User: Which surface does this nanobody cover on its target, protease B inhibitor 2 from Phaffomycetaceae?

Target: MSEKKSFIITLKEDATDPAIEKVKSFIKSIGGEISHEFSLIKGFSAKLPTTHVSSVEGDEAVATIEEDSEVHIQK

Starting nanobody: QVQLVESGGGLVQAGGSLRLSCAASGFTSDDRIAAWYRQAPGKEREWVAAIWIGDGSTKYADSVKGRFTISRDNAKNTVYLQMNSLKPEDTAVYYCYVYQGDEYWGQGTQVTVSA

Co-folded model of the target and the binder:
């Protein structure tokens, strides 16, 4: 069973506001939670199930998705 | 007031098909995402598929790709899950889910796939 982990997700520079909101709503729909939205770049941090990372990464508006290196799920 | 009502569940033999419906009421715009979840006995609730109501784009869990199709009929405010090539491991209670600012859940409909 996958557990939820924290990720840093960046959007493409040309991503529209509606496209960004679709990514956020998708993350919510898979049981994820948006932790922090960045002010200087298009992106945010989120906790989400690791089984859904490829689906988020595959979204046309997503530029990168990387696990937050300081987050390890204990127990 | 928002209400989600699932229907279409039942007993079916492996290899068979079912179509689930989720009738929605109380939403004021198409700016929402709908999804199906399922929960088998003794397991955690599992995301199955999602559709953005506004533009109809879809995403699927790997375990159901090629077998299940999520769709919507906005005139009827209804989301469907067409389930083909059913397997015993698809046995679960299926829940309709919608996110539009808040999360909304239906009561669930039982799907049982016999060998």
């Amino acid at each position: 069973m996958s557990e939820k982990k924290s990720f840093i997700i960046t959007l493409k520079e040309d991503a529209t506001d509606p496209a960004i909101e679709k990514v956020k709503s998708f993350i919510k729909s898979i049981g994820g939670e948006i932790s922090h939205e960045f002010s200087l770049i298009k992106g945010f941090s989120a906790k989400l199930p690791t089984t859904h990372v490829s689906s988020v990464e595959g979204d046309e508006a997503v530029a990168t998705i990387e696990e937050d290196s300081e987050v390890h799920i204990q127990k | 007031q928002v209400q989600l009502v699932e229907s279409g569940g039942g007993l079916v033999q492996a290899g068979g098909s079912l179509r689930l419906s989720c009738a929605a009421s109380g939403f004021t715009s198409d700016d929402r995402i709908a999804a199906w979840y399922r929960q088998a006995p003794g397991k955690e609730r599992e995301w199955v598929a999602a559709i953005w109501i506004g533009d109809g784009s879809t995403k699927y869990a790997d375990s159901v790709k090629g077998r299940f199709t999520i769709s919507r009929d906005n005139a009827k405010n209804t989301v469907y899950l067409q389930m083909n090539s059913l397997k015993p491991e698809d046995t679960a209670v299926y829940y309709c889910y919608v996110y539009q600012g808040d999360e909304y859940w239906g009561q669930g409909t039982q799907v049982t796939v016999s060998a």

Reply: It mainly covers one helix face, made of the target's K22, S25, F26, K28, S29 and I30, where a hydrophobic patch lies among serines and lysines. Positions are counted sequentially along each chain, without antibody numbering. All structures and binding effects here, however believable, are computed rather than measured.

User: Call the best design so far the template. What happens with W to E at position 52 and K to L at position 59 of the binder?

Reply: In CDR2, W52 lies against the target's K22 and F26 and hydrogen-bonds to S25 and the K22 backbone. Binder K59 touches target F26 and forms a salt bridge with target D59. The mutant shows a large predicted loss, with no reliable placement. Either replacement could be responsible, as both alter the cover over F26.

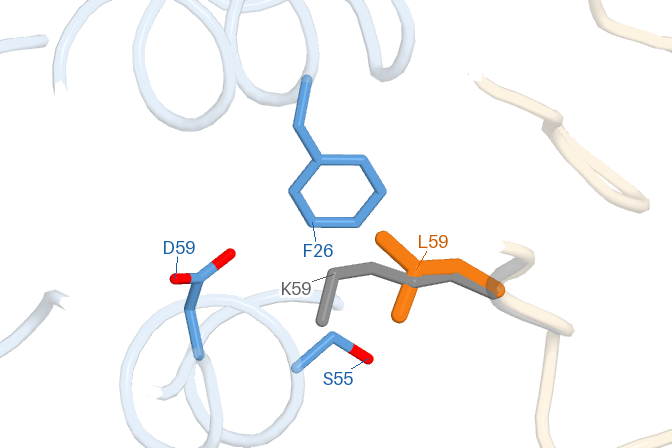
K to L at position 59, overlaid on the template's pose, with the old side chain gray, the new one orange, and target F26, S55 and D59 blue. In every panel, a dashed line is a polar contact in that particular model; the text follows the consensus of the predictions, so the two can differ.

User: What about D to W at position 55 with Y to R at position 99?

Reply: D55 in CDR2 forms a salt bridge with target K22, while Y99 in CDR3 rests on target S25 and K28. A large loss is predicted, and the binding mode is uncertain. Removing an acid and adding a positive charge probably suits these lysines poorly.

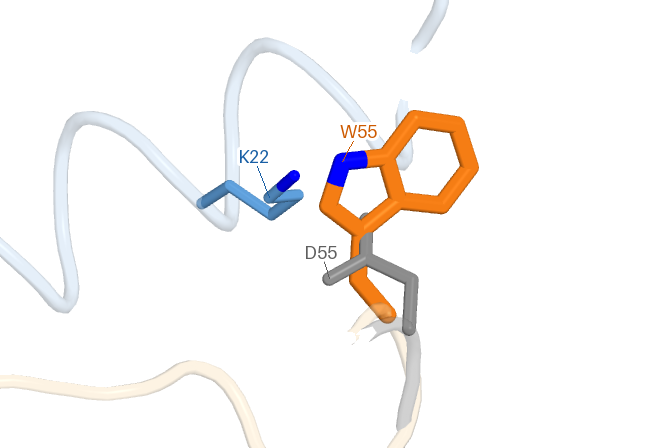
D to W at position 55, overlaid on the template's pose beside target K22.

User: And D to T at position 55 with E to D at position 103?

Reply: D55 pairs with target K22, and E103 in CDR3 only grazes target K28. The predicted loss is again large, leaving no dependable contacts. Threonine lacks the charge and aspartate has less reach, so either could weaken attraction to the lysines.

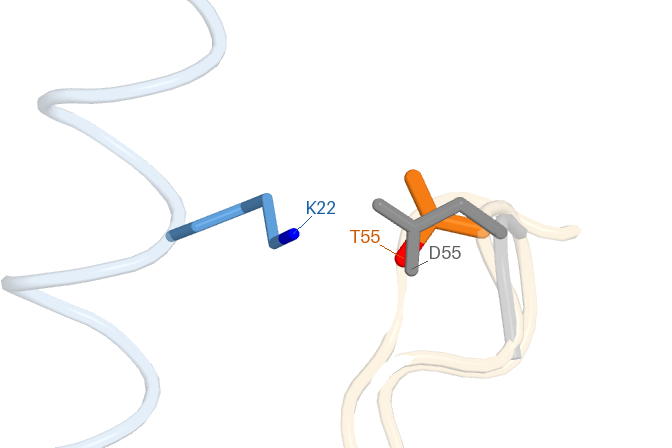
D to T at position 55, superimposed on the template's pose near target K22.

User: How about I to V at position 33 with W to F at position 52?

Reply: I33 in CDR1 sits against target S25, F26 and S29, and W52 spans target K22, S25 and F26. This mutant takes a large predicted loss and cannot be placed securely. Both side chains shrink, and phenylalanine cannot donate tryptophan's hydrogen bond, which may matter.

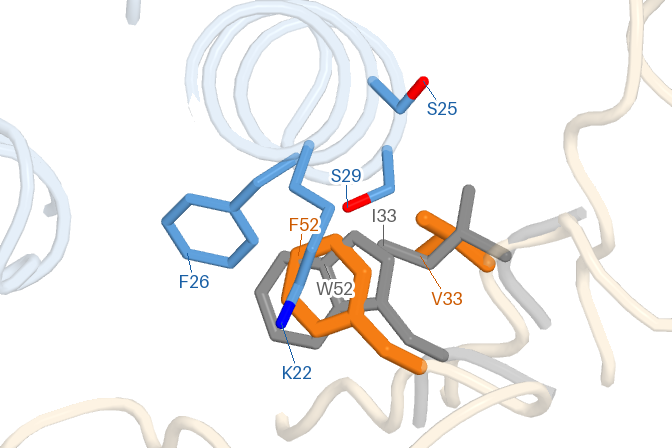
I to V at position 33 and W to F at position 52, with target K22, S25, F26 and S29.

User: What does W to H at position 52 do alone?

Reply: W52 offers both ring surface and hydrogen bonding to the target helix. Its replacement brings a large predicted loss, with no clear pose. Histidine can hydrogen-bond, but is probably too small to span the same site.

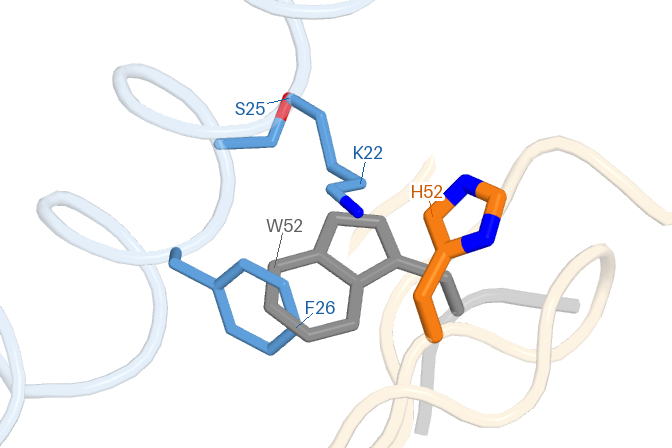
W to H at position 52, with target K22, S25 and F26.

User: And I to V at position 33 alone?

Reply: I33 touches target S25, F26 and S29. Predicted binding is essentially unchanged, and the template stays. Valine keeps those contacts. Binder W52 trades its hydrogen bonds for packing against S25, while binder A50 and S57 meet F26 as W47 leaves it. Since valine is tolerated, the earlier paired loss likely involves phenylalanine at position 52.

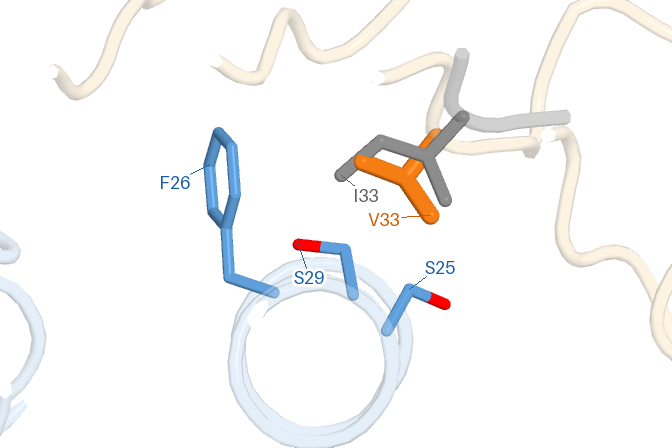
I to V at position 33, with target S25, F26 and S29.

User: What about Y to V at position 99?

Reply: Y99 leans on target S25 and K28. The result is a large predicted loss and an unresolved interface. Valine presumably cannot reach the surface that the ring covers.

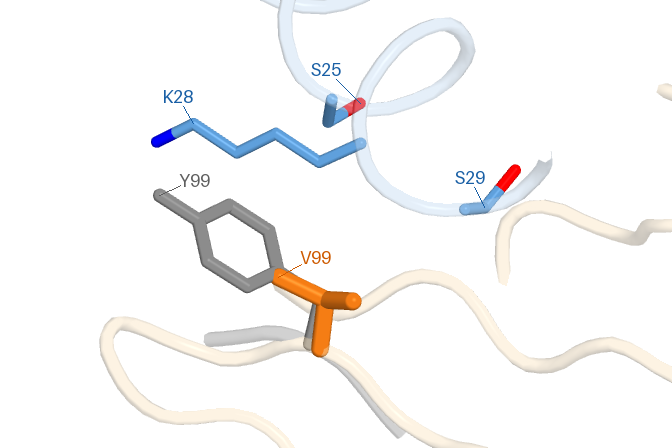
Y to V at position 99, with target S25, K28 and S29.

User: And E to R at position 103?

Reply: E103 just brushes target K28. The predicted loss is large, and no trustworthy pose emerges. So faint a contact hardly explains this, though repulsion between arginine and K28 could.

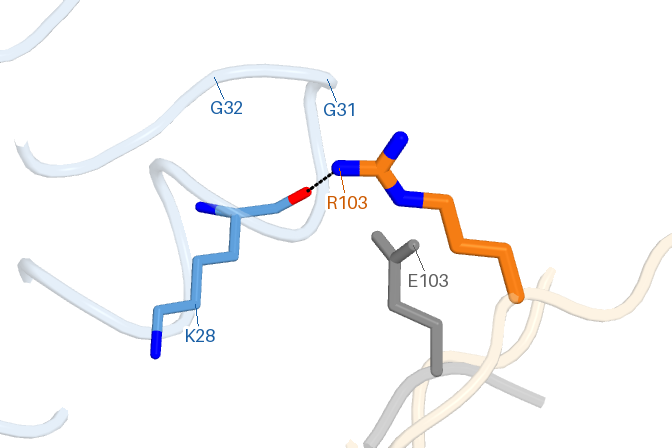
E to R at position 103, with target K28, G31 and G32.

User: What follows from I to A at position 33 with D to S at position 55?

Reply: I33 meets the target helix around F26, and D55 pairs with target K22. Together the replacements give a large predicted loss, with placement uncertain. Reduced packing, a missing salt bridge or both may be the cause.

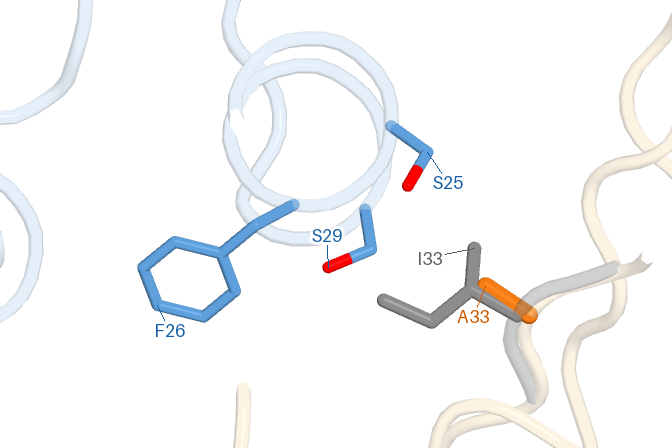
I to A at position 33, overlaid on the template's pose with target S25, F26 and S29.

User: How does K to L at position 59 fare alone?

Reply: Binder K59 touches target F26 and pairs with target D59. A large predicted loss follows, without a credible pose. Leucine gives up the charge and perhaps adds too little packing in return.

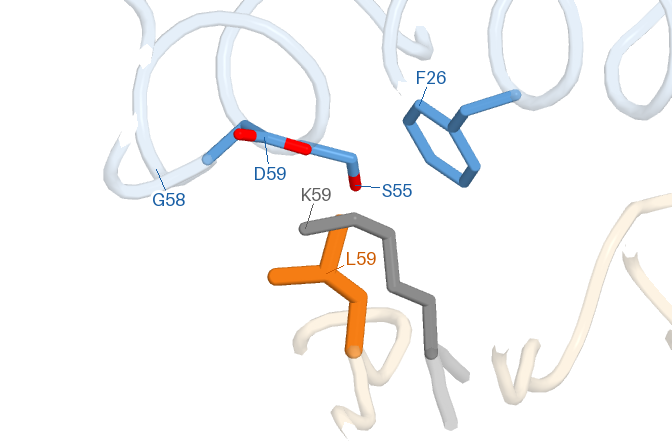
K to L at position 59, with target F26, S55, G58 and D59.

User: What about W to Y at position 52 with S to Q at position 57?

Reply: W52 contacts target K22, S25 and F26, and S57 in CDR2 hydrogen-bonds to K22. The prediction is about level, so neither replacement is kept. Tyrosine retains the packing and backbone hydrogen bond at K22 but loses S25 and F26, while glutamine also bonds to K22. A long aromatic side chain with a donor may be what position 52 needs, although glutamine could be compensating.

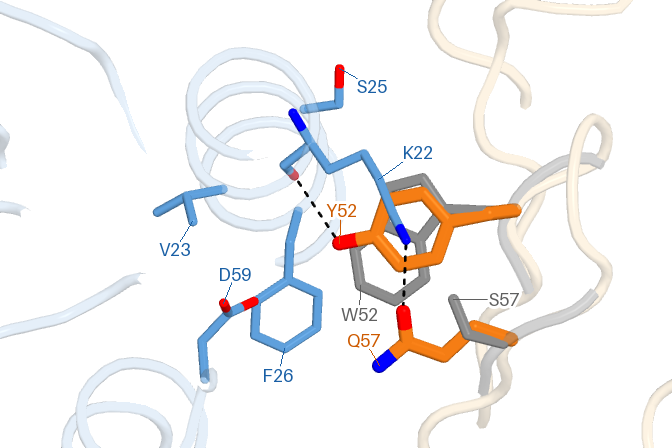
W to Y at position 52 and S to Q at position 57, with target K22, S25 and F26 among the neighbors.

User: And Y to Q at position 97?

Reply: Y97 in CDR3 hydrogen-bonds to the backbone of target K28 and rests on target S29. The mutant suffers a large predicted loss, and its contacts are uncertain. Flexible glutamine probably cannot match the ring's reach and packing.

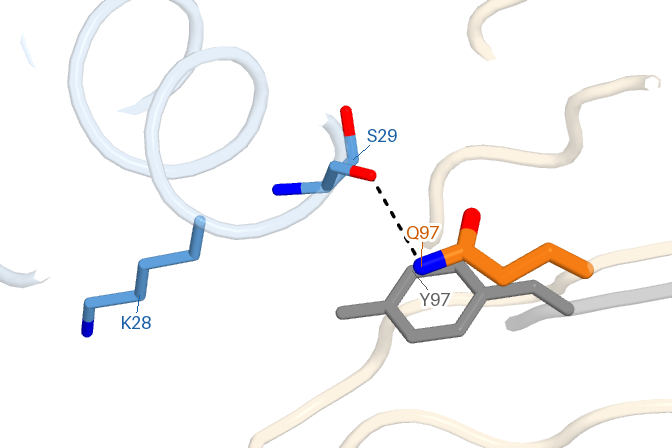
Y to Q at position 97, with target K28 and S29.

User: How about I to G at position 33 with K to E at position 59?

Reply: Both original residues touch target F26, and binder K59 also pairs with target D59. The predicted loss is large, with no settled pose. Glycine removes side-chain packing and glutamate may repel D59, but their effects cannot be separated.

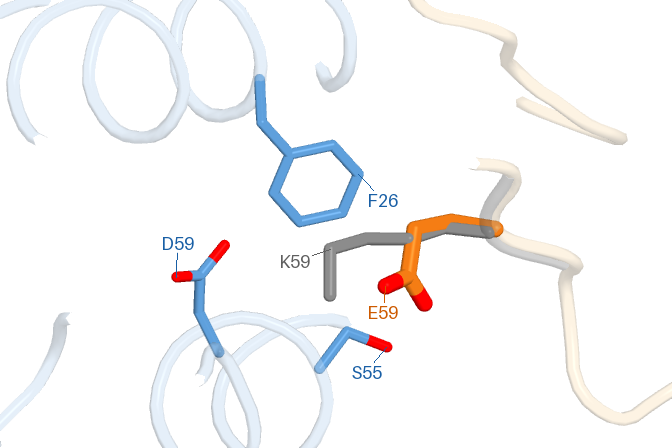
K to E at position 59, superimposed on the template's pose with target F26, S55 and D59.

User: And I to L at position 33 with K to W at position 59?

Reply: I33 contacts target S25, F26 and S29, and K59 contacts target F26 and D59. This is a predicted gain, and the mutant becomes the template. Leucine keeps isoleucine's partners, while tryptophan gives up the salt bridge and lies against target K22 and F26.

Binder W52 loses its hydrogen bonds but adds packing with target E21 and S25. Binder D55 adds packing with K22, and framework Y37 loses its bond to the target's G31 backbone. A broad ring may repay the lost salt bridge where leucine at position 59 cannot, though this pair alone does not assign credit.

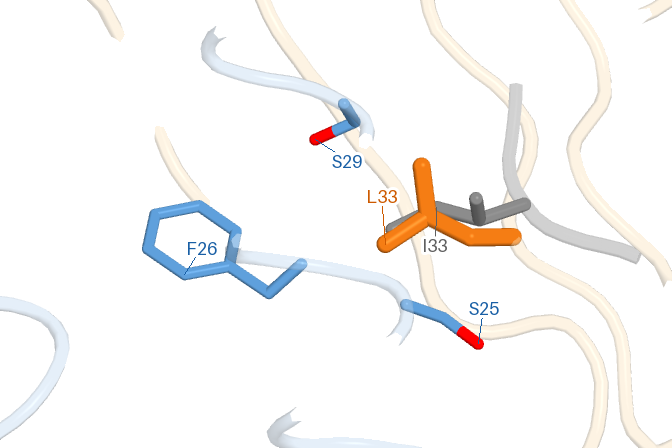
I to L at position 33, with target S25, F26 and S29.

User: What about D to Y at position 31 with Y to K at position 99?

Reply: In the new template, D31 in CDR1 touches target P18, and Y99 lies on target S25 and K28. A large loss is predicted, with no reliable arrangement, so the template stands. Losing the ring at position 99 would fit the valine and arginine mutants too, but position 31 may contribute.

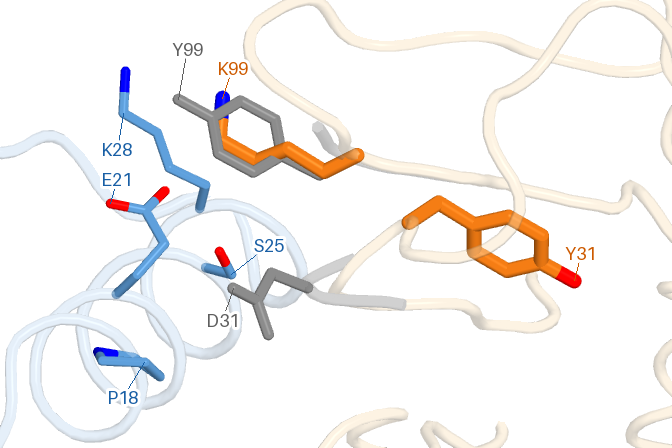
D to Y at position 31 and Y to K at position 99, overlaid on the template's pose with target P18, E21, S25 and K28.

User: And L to I at position 33?

Reply: L33 sits against target S25, F26 and S29. Restoring isoleucine yields a predicted gain and a new template. It touches the same residues, and binder Y97 gains a hydrogen bond to the target's K28 backbone relative to the leucine version. The local contacts do not explain the difference, but branching near the backbone, which valine shares, may fit better.

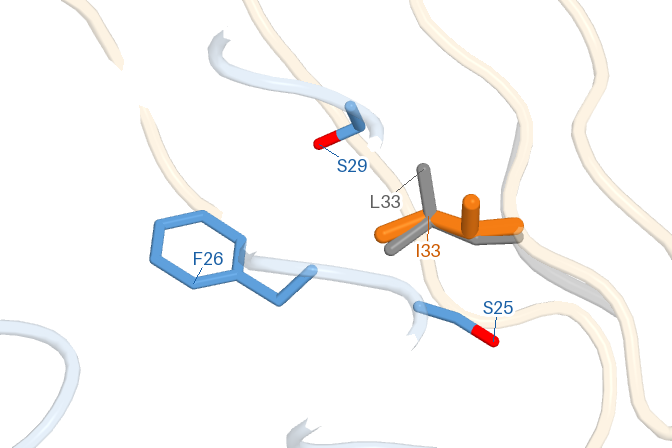
L to I at position 33, with target S25, F26 and S29.

User: Which design is best overall?

Reply: It is that latest template: QVQLVESGGGLVQAGGSLRLSCAASGFTSDDRIAAWYRQAPGKEREWVAAIWIGDGSTWYADSVKGRFTISRDNAKNTVYLQMNSLKPEDTAVYYCYVYQGDEYWGQGTQVTVSA

Its only difference from the start is K to W at position 59, so that replacement accounts for a large predicted gain overall. The interface is modelled with confidence and includes a salt bridge from binder E103 to target K28.

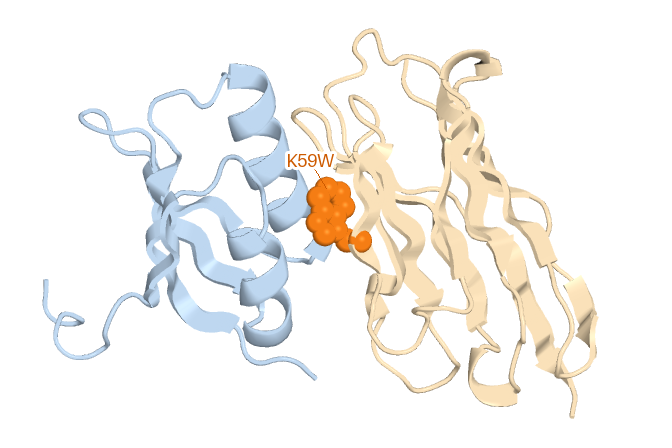
The final complex, with the target pale blue, the binder pale orange and the K to W replacement at position 59 as orange spheres.

User: What does this target want from a binder?

Reply: The predictions favor aromatic cover along its helix: binder W59 over target K22 and F26, binder W52 beside it, and binder Y97 and Y99 around target S25, K28 and S29. Tyrosine at position 52 is tolerated, at least alongside glutamine at 57. At position 33 they favor isoleucine over leucine, with valine comparable in the starting background.

They also favor keeping binder D55 and E103 opposite target K22 and K28, although D55 is only replaced in pairs. Framework Y37 bonds to the target's S29 backbone and framework W47 covers target F26, I30 and H52, but neither is varied. The changes to avoid, by these predictions, are smaller residues at 97 and 99, histidine and probably phenylalanine at 52, leucine at 59, and positive charge near target K28.